Biochemist: The target is a LuxR family two-component transcriptional regulator from Actinomycetes. Where does our 85-residue minibinder sit on it?

Target sequence: MLPDTTATRIVVADDHTLLRDTLCETLQIEDDFTICGVAGDGEEVLAVASRVKPDIVLLDLDMPQHNPFRSVATMRALTPSPKIIIVTMHDRADIVRKLLDAGAVGYLSKNVSRQHLVTTIRSVRDGQSVIVVVSGGLSAGNDAGHTVVLSAREVEVLALAAEALSNRQIAKKLAITEGTVKRHLHNCFEKLGADSRMAAVRKAREAALLEPEKPYFTSA

Starting binder: MKSALQKVLDVISKHLELFREEGVPPFLRTVSAPDPDGNRETYRFDADLASGEFRLVQINPDDPDDPIMELDMDYDGFRRLRASA

In silico complex, binder last:
Amino acid sequence: MLPDTTATRIVVADDHTLLRDTLCETLQIEDDFTICGVAGDGEEVLAVASRVKPDIVLLDLDMPQHNPFRSVATMRALTPSPKIIIVTMHDRADIVRKLLDAGAVGYLSKNVSRQHLVTTIRSVRDGQSVIVVVSGGLSAGNDAGHTVVLSAREVEVLALAAEALSNRQIAKKLAITEGTVKRHLHNCFEKLGADSRMAAVRKAREAALLEPEKPYFTSA
Amino acid sequence: MKSALQKVLDVISKHLELFREEGVPPFLRTVSAPDPDGNRETYRFDADLASGEFRLVQINPDDPDDPIMELDMDYDGFRRLRASA
């Protein structure tokens, strides 16, 4: 059984050369994958993707001078349009939804095993699935990162609570019911392991889910 | 033609098997797939491998905080759901 030359063509965009090379080696173990290009910054990934017309782009978020939302949107406009999978060292639940809305079809933490990456590539190739895989387990313990994920609405509600707005004031500002605000805050408390509004705000700030308190306006 | 739910469960199952083999309690959050008519269905899957409690939620696109479907199950329940979908 000899496959033909129609392997899944993959571009890997990551500015960490050693990590990028290791990822490419890992993927090339699979006989149905071919690495057809690499990139180290946001301008380069757009140029490479336009030239080689890959099936899949693995896109790191933390490349220099890189706007991943714009990169995703620009690559979606290519013909043929590559499927874009975000792969990053940092779990940033706050941006996952925005990247999927911009057109990404996958999001993985680099903390998951390579088999999860391979499985995700094949699922995206074979289907029209949007797939989010994050690590919440023992491998994350070495990094001591927070694994809490709040929805966009939960972040909005909690941010307003941090400004000392009442549930009624939050409801009015967001054009939702007080009951819906209470449900959002309840979910925030459970996800953060908080037993009070102020504890939830504090824990969210510690986890970088909310902006730090800023007493002065800056003009920029 | 596979339903959106069947496509979603297939993806979840592949990743869940990997997480179980690894012994790591990871989280697979969101899977979306089209039905045969092209309408997309979005599901969130929460797994607690230590307790064996799984939760499948079908997201309501008009109100993400008011889900269309919520199911609580164990691993055997997940297998039965997948077999019947």

Structural biologist: The site is a target helix carrying Q115, H116 and T119, beside a largely hydrophobic strand running from S129 to V134. The binder meets it with its first helix and first strand. All structures and binding changes here come from a model's assessment of each variant's interface, not from measurement. Each design is built on and compared with the best so far, the reference.

Biochemist: What does P26S do to the starting binder?

Structural biologist: P26 is a loop residue with no steady target contact. The mutation is predicted to weaken binding greatly, and the model cannot place the binder with confidence. Contacts don't explain this, though proline's rigid ring may shape the approach to the first strand.

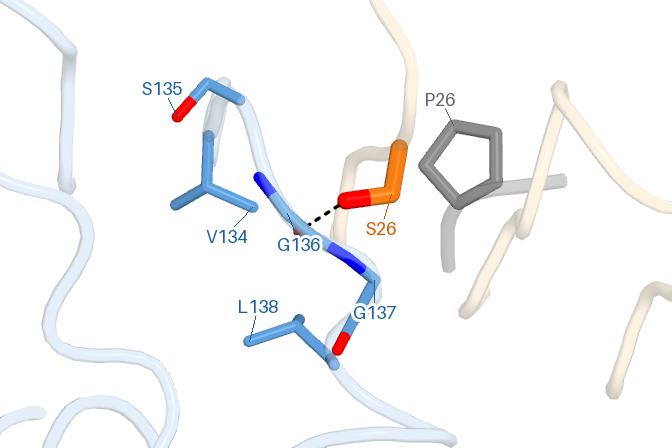
Binder mutation P26S near target V134, S135 and G136, with the old side chain gray, the new one orange and target residues blue. Each close-up shows one of several predicted models, with close polar atoms joined by dashes; the description keeps to bonds found in a majority of the models.

Biochemist: And P25G, next door?

Structural biologist: P25 also has no lasting contact with the target. Glycine is predicted to be harmful, leaving no reliable pose. As the most flexible residue, it may loosen the loop too much.

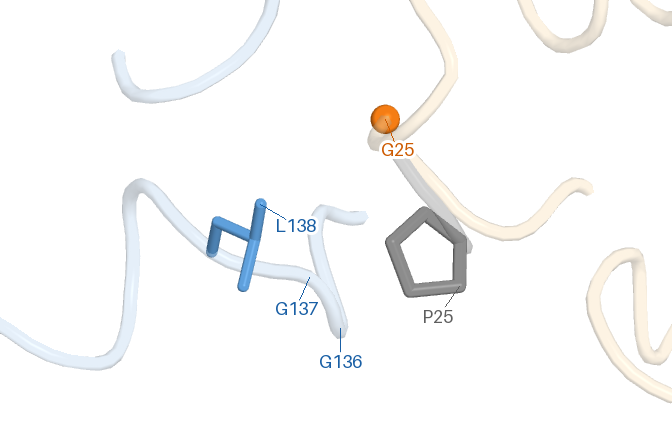
P25G overlaid on the reference pose, with target G136, G137 and L138.

Biochemist: What about H15S/S32F?

Structural biologist: H15, on the binder's helix, hydrogen-bonds to target H116 and rests against H116, T119 and V133. S32, on its strand, touches target V130 and pairs with its backbone. This design is far less likely to bind, by the model, and its placement is uncertain. Serine may be too short to replace histidine, or phenylalanine may crowd the strand; the effects can't be separated.

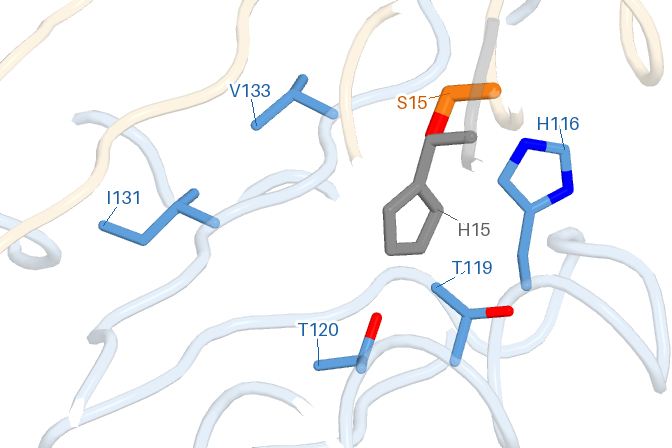
H15S with target H116, T119 and V133.

Biochemist: How does L18Q fare?

Structural biologist: L18 lies on the binder's helix against target Q115 and H116. Glutamine is predicted to weaken binding, and no dependable pose emerges. Even polar residues offer carbon surfaces, which leucine probably covers better than an amide does.

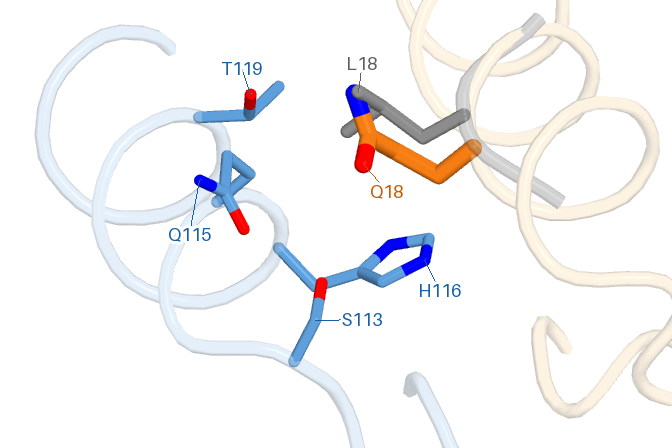
L18Q overlaid on the reference pose, with target Q115, H116 and T119.

Biochemist: What happens with F19L/D65S?

Structural biologist: The binder's helical F19 contacts target H116 and V133, while its loop residue D65 has no regular partner. The pair is predicted to be damaging, with the binder's position unresolved. I suspect the loss of an aromatic ring bridging the target's helix and strand, but neither mutation appears alone.

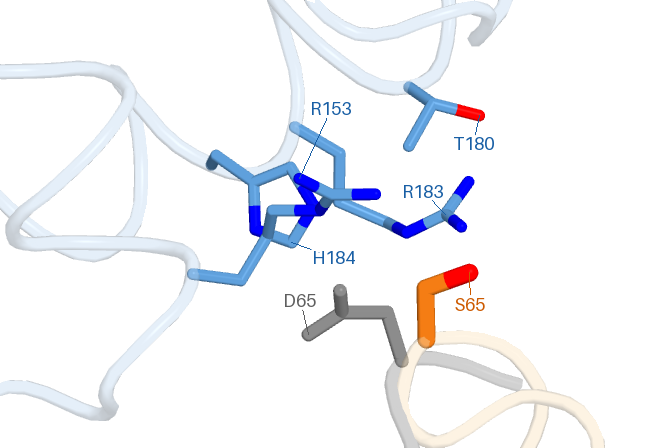
D65S overlaid on the reference pose, with target R153, R183 and H184.

Biochemist: And A33H?

Structural biologist: A33, on the binder's first strand, only grazes target S129. Histidine is predicted to be harmful. There is no trustworthy pose to explain why, though a bulky ring may fit poorly there.

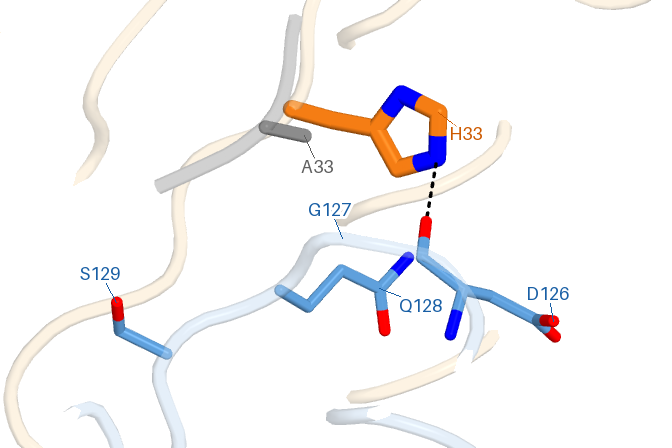
A33H with target G127, Q128 and S129.

Biochemist: What does P25E/L28P do?

Structural biologist: Binder P25 has no steady partner, while L28, on the first strand, leans on target V133. Binding is predicted to weaken sharply, with no convincing arrangement of the complex. Proline lacks a backbone NH and tends to disrupt strands, so it is a plausible cause, although the glutamate may contribute.

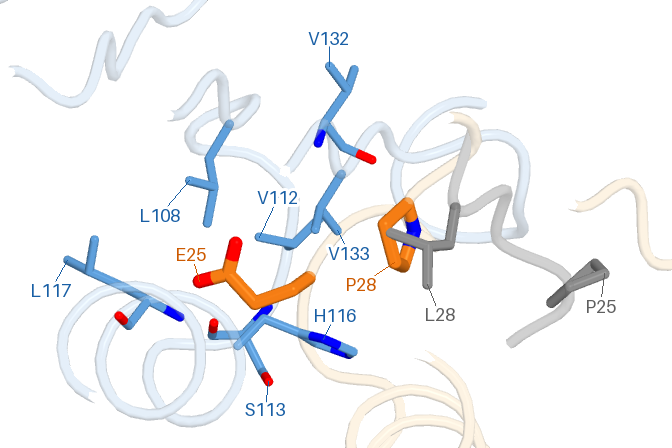
P25E/L28P overlaid on the reference pose, with target H116, V132 and V133.

Biochemist: How about V24S/L28Q?

Structural biologist: This replaces the same leucine beside target V133, plus a binder loop valine that makes no consistent contact. It is predicted to be very damaging, and the model finds no clear placement. Both mutations trade hydrophobic side chains for polar ones, which may suit the target's nonpolar strand poorly or unsettle the binder's fold.

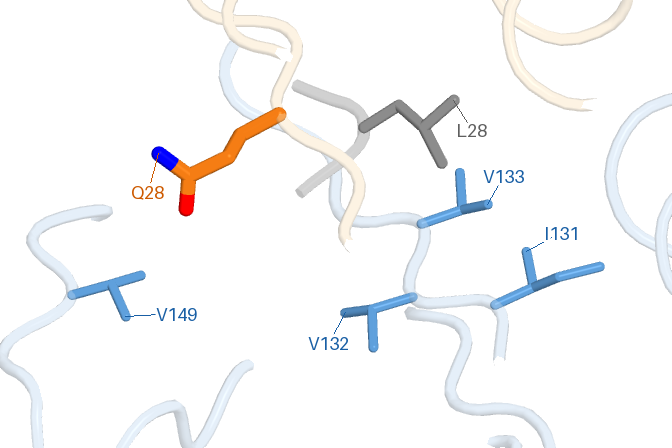
L28Q overlaid on the reference pose, with target I131, V132 and V133.

Biochemist: Back on the helix, what about L18K?

Structural biologist: The leucine against target Q115 and H116 now becomes a charged residue. By the model, this design is much less likely to bind, and it has no reliable pose. Together with L18Q, that suggests the position prefers a nonpolar side chain, and accepts a positive charge even less readily than an amide.

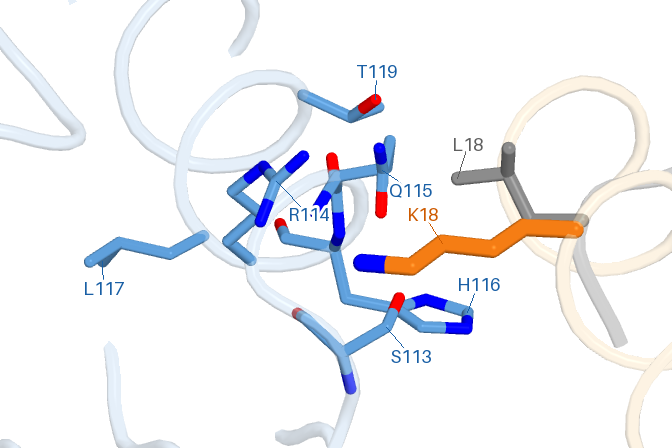
L18K overlaid on the reference pose, with target R114, Q115 and H116.

Biochemist: And E22L?

Structural biologist: E22, on the binder's helix, hydrogen-bonds to target S113 and H116. Leucine is predicted to be very harmful, leaving the docking uncertain. Its side chain cannot accept hydrogen bonds, so a polar anchor is probably lost.

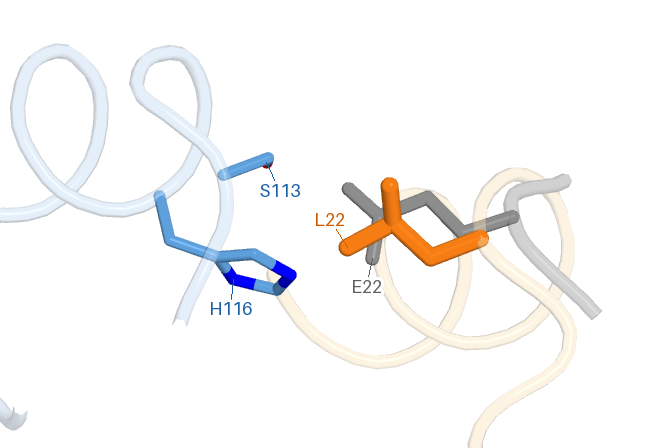
E22L overlaid on the reference pose, with target S113 and H116.

Biochemist: What does L28I do?

Structural biologist: Again the binder's leucine on target V133 is replaced. Isoleucine is predicted to be tolerated, with binding about the same, so the starting design remains the reference. The pose shifts: I28 has no steady target contact, and binder S32 gains a backbone hydrogen bond to target S129. Given the proline and glutamine designs, a hydrophobic, strand-friendly residue may matter more here than one particular contact.

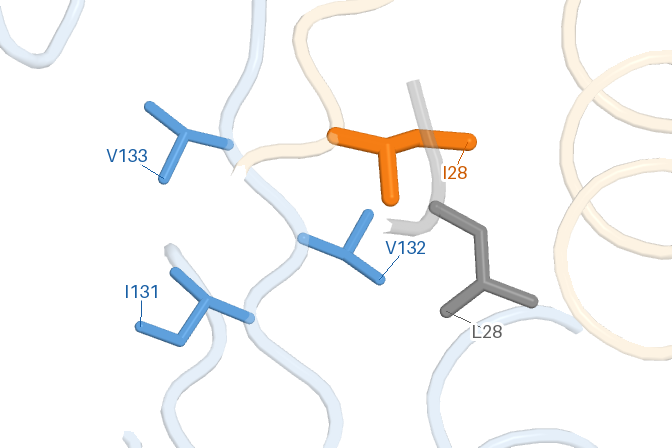
L28I with target I131, V132 and V133.

Biochemist: What about P25S/T30I?

Structural biologist: Binder P25 lacks a regular contact, while T30, on the first strand, touches target V132 and pairs with its backbone. The combination is predicted to strengthen binding, and it becomes the reference. The binder shifts, with I30 lying against target I131 and S25 brushing G136. Isoleucine keeps threonine's strand-favoring branched shape while adding hydrophobic surface, which may suit I131, but neither mutation can take the credit alone.

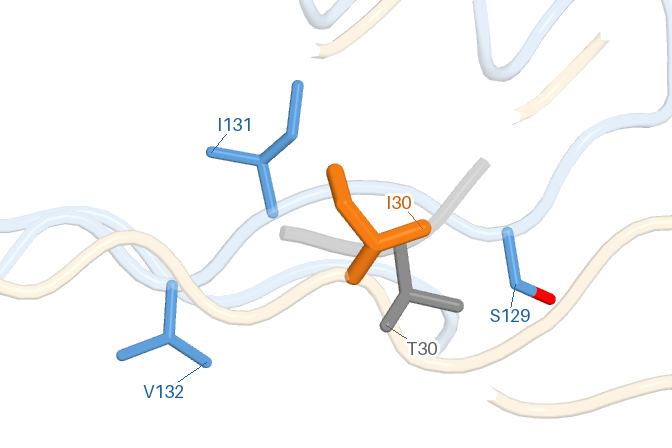
T30I with target S129, I131 and V132.

Biochemist: And R29I on that background?

Structural biologist: In this reference, it is binder R29 that contacts target V132 and pairs with its backbone. The mutation is predicted to be highly advantageous and is carried forward into a new reference. I29 itself only skims target I131, but the pose moves again: binder P26 gains a backbone hydrogen bond with target S135, and binder V11 and V31 settle against target Q128. The benefit therefore looks indirect, perhaps because isoleucine steadies the strand in a better alignment.

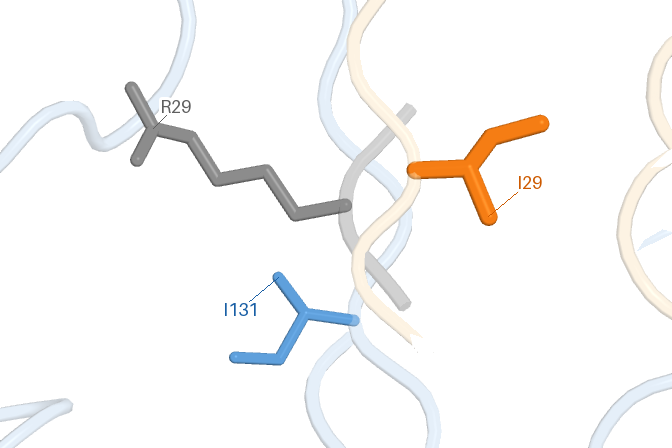
R29I beside target I131, with the earlier binder overlaid on the new pose.

Biochemist: How does H15L/I29A fare?

Structural biologist: Binder H15 now hydrogen-bonds to target H116 and contacts H116, T119 and V132, while I29 has its light touch on I131. The design is predicted to weaken binding greatly and has no credible pose. Leucine cannot make histidine's hydrogen bond, and alanine favors strands less than isoleucine, so either could be responsible. Both designs that replace H15 fare badly, but each carries a second mutation.

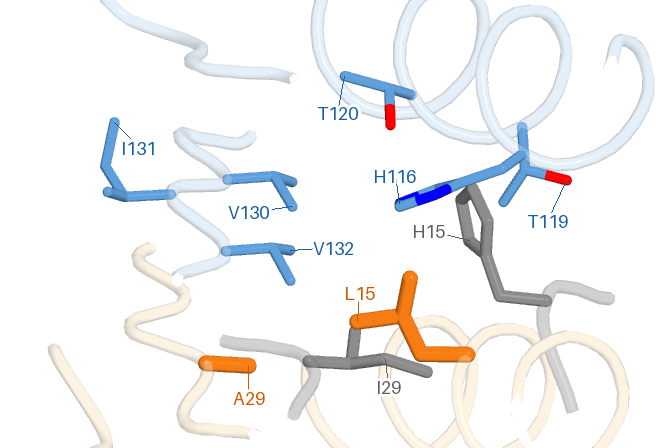
H15L/I29A with target H116, T119, I131 and V132.

Biochemist: What does R44E do?

Structural biologist: R44 is on the binder's second strand, without a steady target contact. Reversing its charge is predicted to be harmless but no help, so the reference stays. The pose shifts and E44 just reaches target M198. The position is probably too peripheral for its charge to matter much.

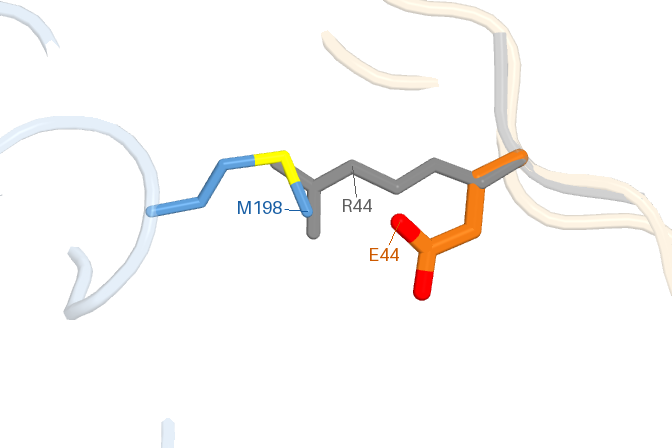
R44E beside target M198, with the reference binder overlaid on the new pose.

Biochemist: And K14R?

Structural biologist: K14, on the binder's helix, rests on target T119. Arginine is predicted to leave binding about the same, and it is not carried forward. It keeps the T119 contact, presumably because both side chains are long and positively charged.

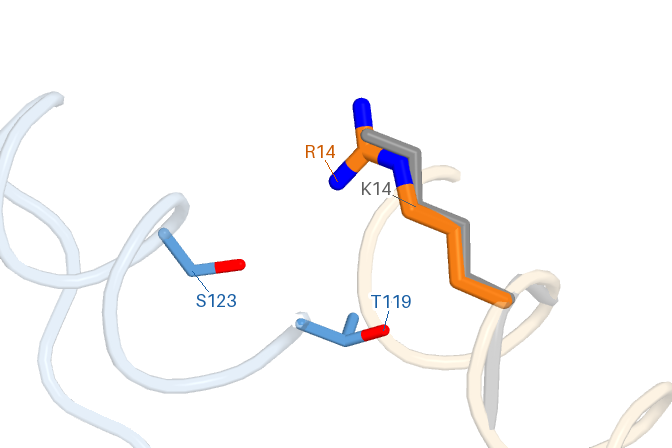
K14R near target T119 and S123, with the reference binder overlaid on the new pose.

Biochemist: Which design comes out best overall?

Structural biologist: The one carrying P25S/R29I/T30I. By the model, it is far more likely to bind than the starting design, and its interface is predicted with confidence.

Final binder: MKSALQKVLDVISKHLELFREEGVSPFLIIVSAPDPDGNRETYRFDADLASGEFRLVQINPDDPDDPIMELDMDYDGFRRLRASA

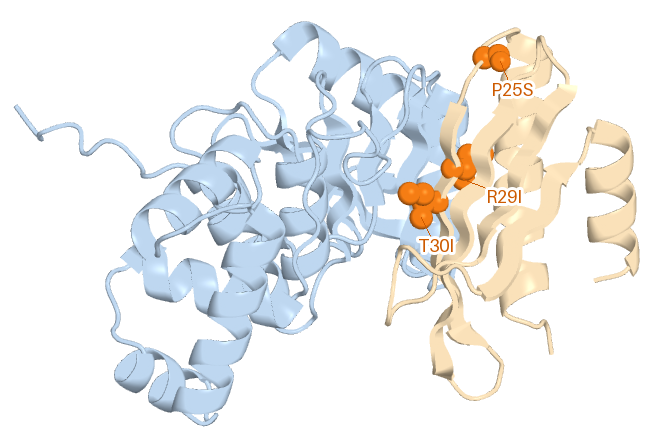
The whole final complex, with the target pale blue, the binder pale orange and the side chains changed by P25S/R29I/T30I as orange spheres.

Biochemist: So what does this target want from a binder?

Structural biologist: The predictions favor a strand that pairs along the target's own. Binder P26, L28, I30 and S32 make backbone hydrogen bonds with target S135, V133, I131 and S129, respectively. At one end, binder V24 covers target V134; at the other, binder V31 meets target Q128 and binder R40 hydrogen-bonds to the backbone of target G127. Hydrophobic, strand-forming residues are favored at binder positions 28 to 30, with the clearest gain from isoleucine at 29, and proline is favored at 26.

They also favor a helix that surrounds target H116 with mixed chemistry: hydrogen-bonding side chains at binder positions 15 and 22, leucine at 18 and probably an aromatic ring at 19. Binder V11 adds packing against target S123, Q128 and V130, and either lysine or arginine serves at 14.

The single mutations argue against glutamine or lysine at binder position 18, leucine at 22, glycine at 25, serine at 26 and histidine at 33. Less directly, the paired ones argue against replacing H15 or F19, or putting proline or a polar residue at 28.